# Minibinder design against an antitoxin SocA-like Panacea domain-containing protein

Target sequence, from Alphaproteobacteria (possibly a single domain): MPLDFQPNLPKIVELLLYLAHRKPGADKYQAVKFFYLADREHLARYGRPITSERYFALTYGPVASTAKDLLERNAYVMRAAGIDDLPFELAEKARGGPERRPIVVLGTPKRDVDLDLFSRSDLRVFDEILAKYGDYNFDQLFKLTHNHEAYKRAWNGRGSANRAPMKYEEMIEDKHAREAIVVDVGQVASHL

Starting binder, 63 residues: MENMTKEELKALIIEYLEKMPDLDLGDNVYEELEQNPPKDFLIEILKILIEVHEEEEEARRRQ

Here is the predicted structure of the unmutated complex.
């Protein structure tokens, strides 16, 4: 992989806490899309993602896999992140019968954000994404992200699986900008 | 699909969702169906569900 970034677990946890402060009641679907949109934008503008999260193309669009696992309280991922519990409450909104799982939403933060984990551009870009897309519903986020090259290439190449890993370099849709970033960043991306 | 009603599209979407209960984040689809979504959204969702289901069926037949 030309841009082989490694997930920054402390940053991912802290950005979820930041989201809980800024958009309480955001659901899990929205959260994983906001991460994707923000990392994509920061990479395109500044040559690196915010979180270096691992993105997968799933049935309903790009998914921040570590953020999703944390919101699902996955024991392995929480241990890897060094936490016993999330720094915010989870709440549920549910519709339908007993066969449907409730929809998880981010609830009350339990502490202030450690802003020292973020550059100014990290939070500026994330705030811009929330300002632009924070009130988008499932339909709007689905249609937006299904049109992205990085999603379409991963999804169409999945074979018989129901998911496929997405490539960061494909999130930069301008070919010349992509080549410039890959040349400048590709040798150090795994160390960022 | 263009000549199907929204109610016909919703019924088929639910049918495919019930065939594939393990698809991640599928619960959001049920909530969205209750919010009077645009017809083009319903068509897009149904197309991807049919595609996924057909690929799972083909994989099963190869085994």
């Amino acid at each position: 992989m030309p841009l082989d970034f490694q997930p920054n677990l402390p940053k991912i946890v802290e950005l979820l806490l930041y989201l809980a402060h800024r958009k309480p009641g955001a659901d899990k679907y929205q959260a994983v899309k906001f991460f994707y949109l923000a990392d994509r934008e920061h990479l395109a503008r500044y040559g690196r993602p915010i979180t270096s999260e691992r993105y997968f193309a799933l049935t309903y669009g790009p998914v921040a896999s570590t953020a999703k696992d944390l919101l699902e309280r996955n024991a392995y991922v929480m241990r890897a992140a060094g936490i016993d519990d999330l720094p915010f409450e989870l709440a549920e909104k549910a519709r339908g019968g007993p066969e449907r799982r409730p929809i998880v939403v981010l609830g009350t933060p339990k502490r202030d954000v450690d802003l020292d984990l973020f550059s100014r551009s990290d939070l500026r870009v994330f705030d811009e994404i929330l300002a632009k897309y924070g009130d988008y519903n499932f339909d709007q986020l689905f249609k937006l992200t299904h049109n992205h090259e990085a999603y379409k290439r991963a999804w169409n190449g999945r074979g018989s699986a129901n998911r496929a890993p997405m490539k960061y370099e494909e999130m930069i849709e301008d070919k010349h900008a992509r080549e410039a970033i890959v040349v400048d960043v590709g040798q150090v991306a795994s160390h960022l | 699909m263009e000549n199907m009603t929204k109610e016909e599209l919703k019924a088929l979407i639910i049918e495919y969702l019930e065939k594939m209960p393990d698809l991640d984040l599928g619960d959001n689809v049920y909530e969205e169906l209750e919010q009077n979504p645009p017809k083009d959204f319903l068509i897009e969702i149904l197309k991807i569900l049919i595609e996924v289901h057909e690929e799972e069926e083909e994989a099963r037949r190869r085994q």

The target site combines aromatic residues (Tyr29, Tyr60, Phe138, Phe142, Trp155) with basic ones (Lys28, Lys68, Arg101, Lys143, Arg158). The binder meets it with helices 2 and 3 and the loop before helix 2. All structures and outcomes here are computed predictions, untested by experiment. Each candidate is built on and compared with the template, the best design so far.

## 1. D24Y/L25I/D40E

Modeling suggests that D24Y/L25I/D40E costs the binder much of its affinity. In the template, binder Asp24 forms salt bridges with target Lys68 and Arg163, Leu25 rests against target Lys28 and Tyr29, and Asp40 pairs with target Lys143. The candidate has no reliable pose. Losing the Asp24 charge may contribute, but the mutations cannot be separated.

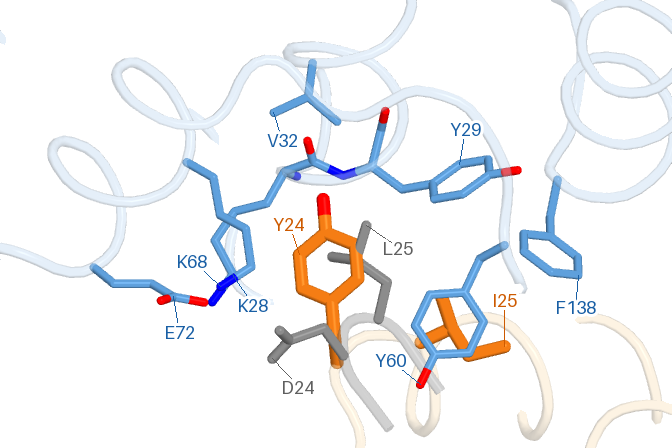
D24Y and L25I near target Lys28, Tyr29 and Lys68, with old side chains gray, new ones orange and target residues blue. Only one of the repeated predictions is pictured each time, with dashes for its possible hydrogen bonds; the text goes by what most predictions agree on, which may be fewer bonds.

## 2. I45E

In the I45E variant, the predicted interaction is greatly weakened. Binder Ile45, in helix 3, lies against target Tyr60 and Phe142. Glutamate probably pays to bury its charge between these rings, and no dependable placement emerges.

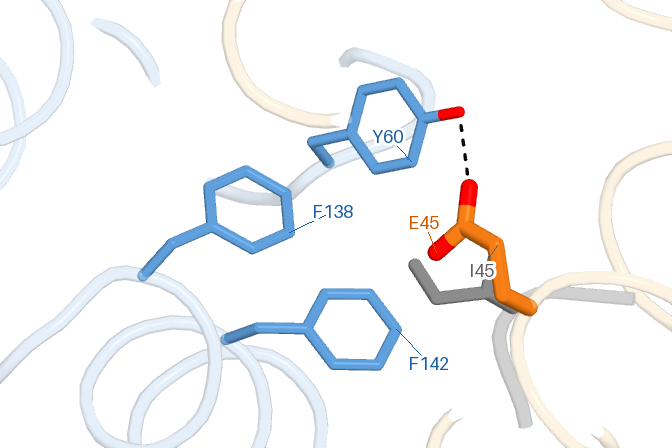
I45E with target Tyr60, Phe138 and Phe142.

## 3. L23I/F41L/E44H

L23I/F41L/E44H sharply lowers predicted affinity, leaving the pose uncertain. Binder Leu23 and Glu44 only graze the target, whereas Phe41 sits against target Phe138, Asp139 and Phe142. Losing that ring is a plausible cause, though not an isolated one.

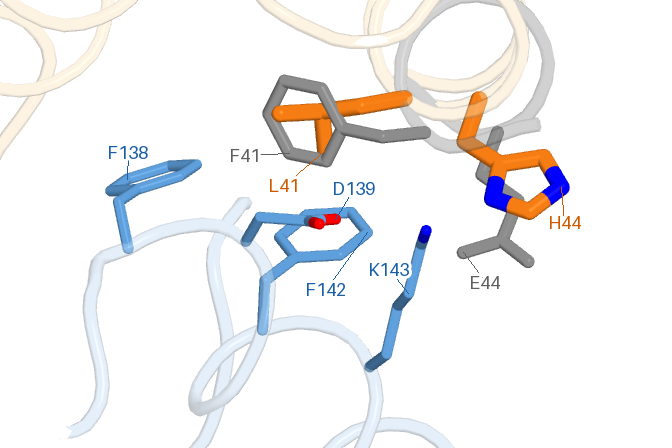
F41L and E44H with target Phe138, Asp139, Phe142 and Lys143.

## 4. G26F

Applied to the template, G26F is predicted to strongly disfavor binding. Binder Gly26, in helix 2, just brushes target Tyr60. The model cannot place the candidate reliably, perhaps because a phenyl ring is too bulky here.

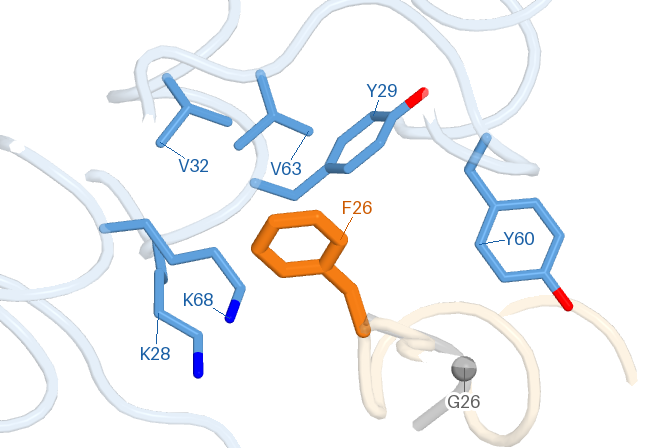
G26F with target Lys28, Tyr29, Tyr60 and Val63.

## 5. E44I

Modeling suggests a large loss of affinity upon E44I, with no settled pose. Binder Glu44 makes only marginal contact with target Phe142 and Lys143, so the contacts do not explain the result.

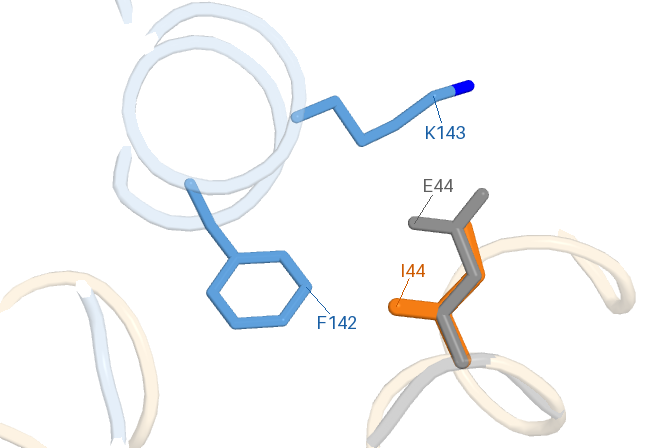
E44I overlaid on the earlier design's pose, beside target Phe142 and Lys143.

## 6. G26N

In the G26N variant, the modeled interaction is strengthened. Binder Asn26 makes a hydrogen bond to target Tyr60 that glycine lacked. A compact polar group seems to suit this spot better than phenylalanine. This candidate becomes the template.

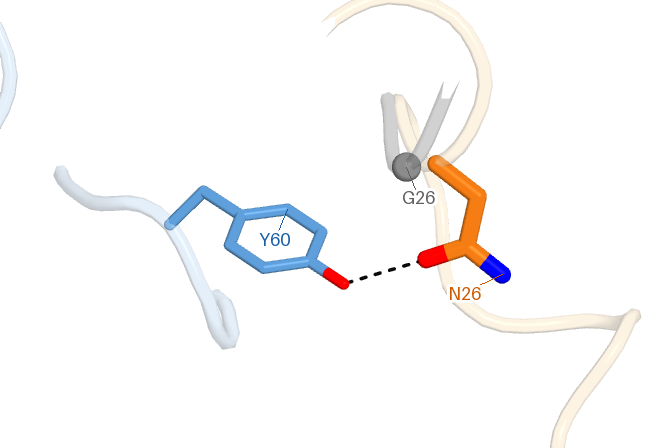
G26N beside target Tyr60.

## 7. L17F/E34Q/E44V

L17F/E34Q/E44V lowers computed affinity steeply, and the pose becomes unreliable. All three binder positions are peripheral: Leu17 near target Tyr60, Glu34 near the target's Arg95 loop, and Glu44 near target Phe142. These faint contacts reveal no cause.

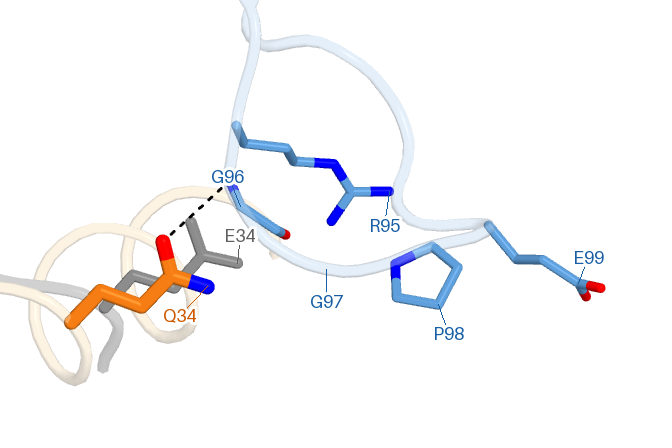
E34Q beside the target loop from Arg95 to Glu99.

## 8. F41Y

On this template, F41Y is expected to disfavor binding heavily, and no trustworthy pose results. Tyrosine adds only a hydroxyl to the binder ring lying against target Phe138, Asp139 and Phe142. That patch may lack the room or a hydrogen-bond partner for it.

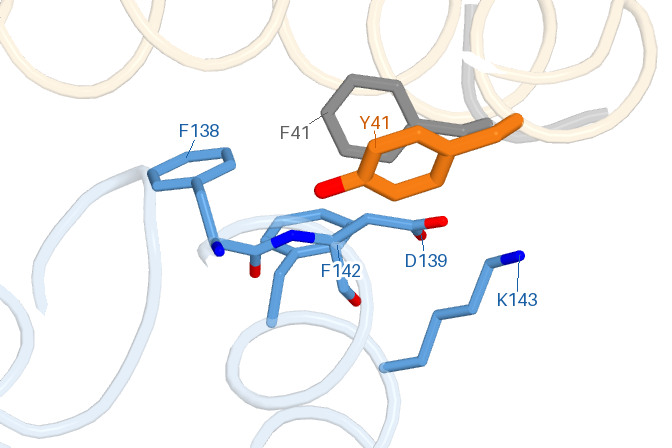
F41Y overlaid on the earlier design's pose, with target Phe138, Asp139, Phe142 and Lys143.

## 9. E31Q

Modeling suggests that the binder retains its affinity upon E31Q. Binder Glu31 pairs with target Lys93 but also sits near the like charge of target Asp27. Glutamine drops both interactions, which may cancel, while keeping target Ile103 and reaching Arg95. The template stays.

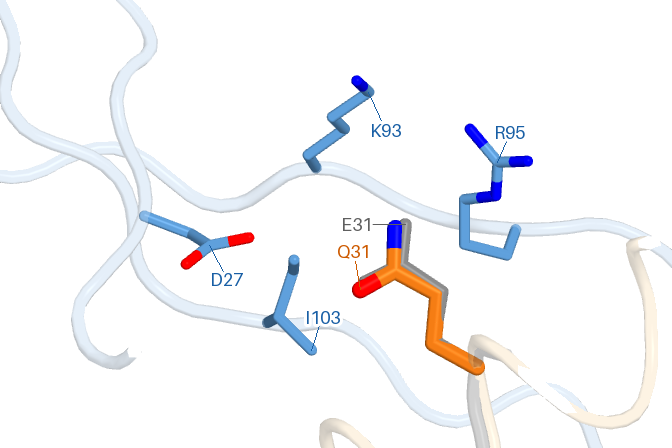
E31Q with target Asp27, Lys93, Arg95 and Ile103.

## 10. E31Y/E32T/A59R

In the E31Y/E32T/A59R variant, the predicted interaction is preserved. Binder Tyr31 gives up the salt bridge to target Lys93 and leans on Ala94 and Ile103. Binder Thr32 keeps target Phe138 without the repulsion from Asp139, and binder Arg59 hydrogen-bonds to the backbone of target Ser160. With no net gain, none is kept.

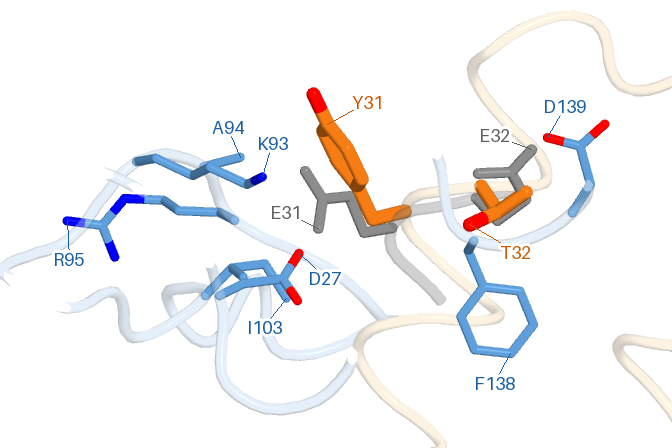
E31Y and E32T with target Lys93, Ala94, Ile103, Phe138 and Asp139.

## 11. L23Y/E34R/F41E

L23Y/E34R/F41E greatly lowers predicted affinity and yields no credible pose. Binder Leu23 and Glu34 hardly reach the target, but F41E puts a charge where a ring met target Phe138 and Phe142, next to acidic Asp139. That is the likeliest cause, though the others may contribute.

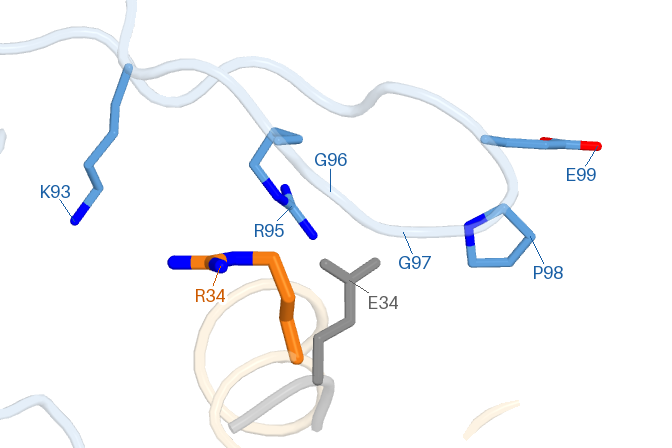
E34R overlaid on the earlier design's pose, near target Lys93, Arg95 and Glu99.

## 12. D27E

Applied to the template, D27E is predicted to strongly favor binding. In the current template, binder Asp27 only skims target Arg95 and Ile103. Glutamate, one methylene longer, forms salt bridges with target Lys28 and Arg101 and lies along Arg101, Pro102 and Ile103. The backbones of binder Pro21 and Leu23 also gain hydrogen bonds to target Arg101, suggesting that the extra reach helps anchor this loop. This candidate becomes the template.

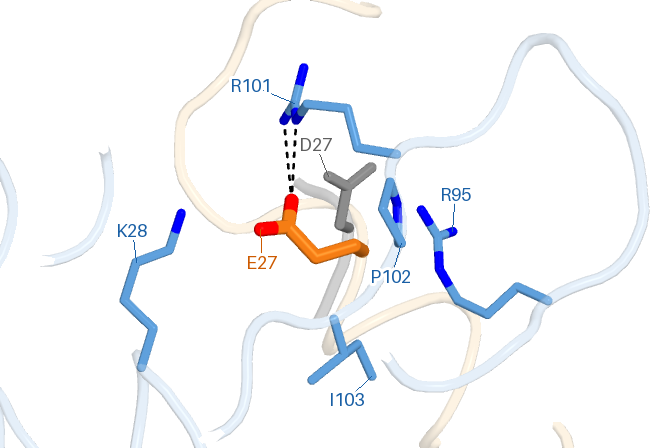
D27E with target Lys28, Arg101, Pro102 and Ile103.

## 13. L25F/E31D/I48E

Modeling suggests that the binder gains affinity upon L25F/E31D/I48E. Binder Phe25 keeps target Lys28 and Tyr29 and extends to Tyr60, Val63 and Lys68. Binder Asp31 pairs with target Arg95 instead of Lys93 and escapes the repulsion from target Asp27. Binder Glu48 loses contact with target Thr59 but hydrogen-bonds to Trp155. Any of these could help, and all three carry forward.

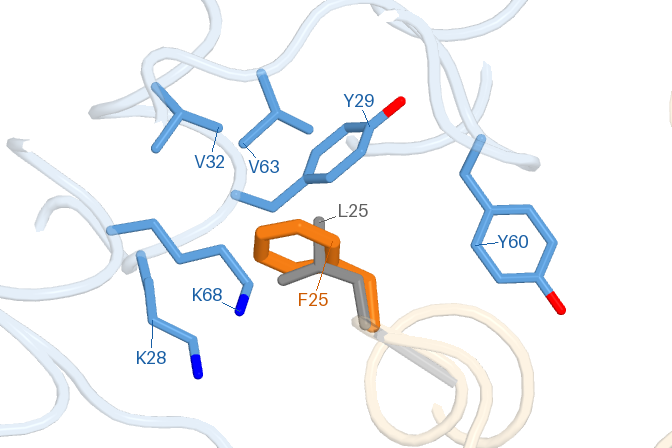
L25F with target Lys28, Tyr29, Tyr60, Val63 and Lys68.

## 14. E44R

In the E44R variant, the computed interaction is about as strong as before. Binder Glu44 now pairs with target Lys143. Arginine pairs with target Asp139 instead and crowds the like-charged Lys143, which also loses its salt bridge to binder Asp40. Meanwhile, repulsion between binder Glu32 and target Asp139 disappears. The effects appear to balance, and the template stays.

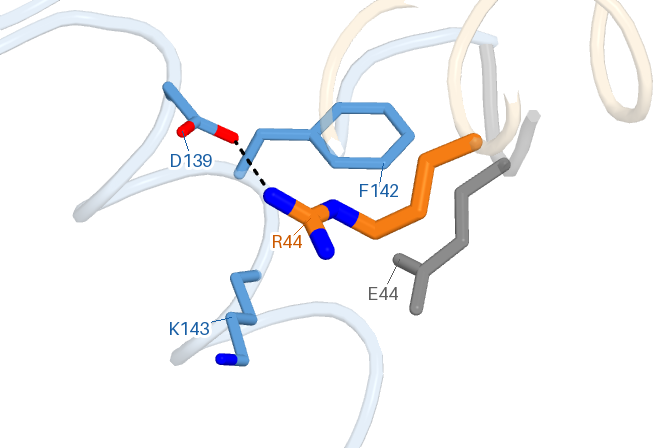
E44R with target Asp139, Phe142 and Lys143.

## 15. N28Q/E44I/E58A

N28Q/E44I/E58A leaves predicted affinity essentially unchanged and is not kept. Binder Gln28 retains the hydrogen bond to target Asp27 and adds contact with Ile103. Binder Ile44 keeps target Phe142 but loses the Lys143 salt bridge, and position 58 makes no lasting contact. E44I was very costly in candidate 5, so its effect seems to depend on the surrounding sequence.

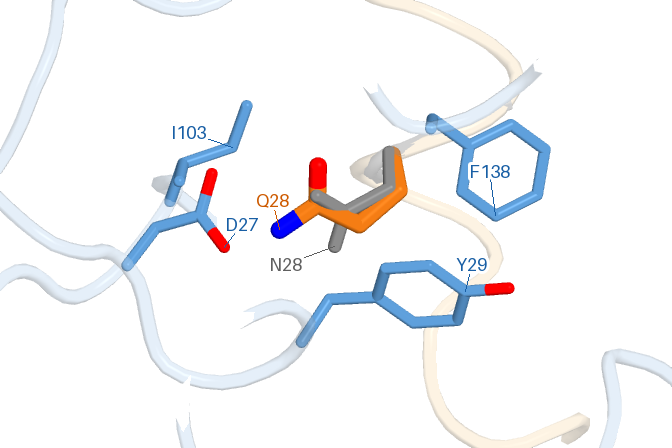
N28Q with target Asp27, Tyr29, Ile103 and Phe138.

## 16. E32D/Q35L/I45L

On this template, E32D/Q35L/I45L is expected to favor binding. Binder Asp32 and Leu45 keep their predecessors' partners, and Leu35, like Gln35, has no persistent target contact. Elsewhere, binder Leu23 settles against target Tyr60, and binder Phe41 against target Lys143. A subtle repacking may be responsible, but no single mutation can be credited. All three are kept.

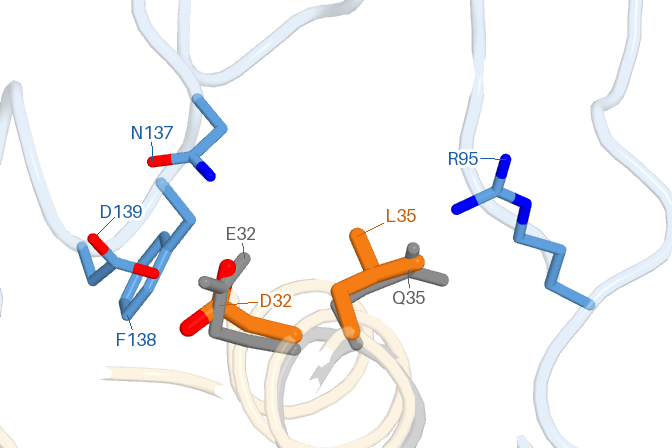
E32D and Q35L with target Arg95, Asn137, Phe138 and Asp139.

## What the predictions favor

Candidate 16 is the best design overall. It carries L25F/G26N/D27E/E31D/E32D/Q35L/I45L/I48E and has a confidently modeled interface, with predicted binding far stronger than at the start.

Final sequence: MENMTKEELKALIIEYLEKMPDLDFNENVYDDLELNPPKDFLIELLKELIEVHEEEEEARRRQ

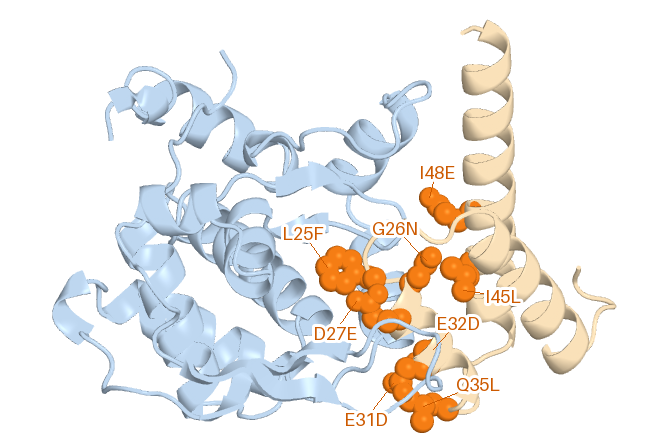
The final complex, target pale blue and binder pale orange, with side chains that differ from the start as orange spheres.

The predictions favor nonpolar side chains on the target's aromatic center. Binder Phe41 covers target Phe138 and Phe142, and isoleucine or leucine at binder position 45 meets target Tyr60 and Phe142, supported by binder Val29 and Leu49. Binder Phe25 fits against target Tyr29 and Val63, although its benefit is never isolated.

Around that center, the clearest predicted gains come from a small hydrogen-bonding residue at binder position 26, facing target Tyr60, and a glutamate at 27, long enough to reach target Arg101. Binder acids at 24, 31, 40 and 55 pair with other basic target residues, though position 31 also accepts neutral side chains. Position 44 depends on context.

The predictions argue against a bulky ring at binder position 26, a negative charge at 45, and replacing Phe41, even with tyrosine.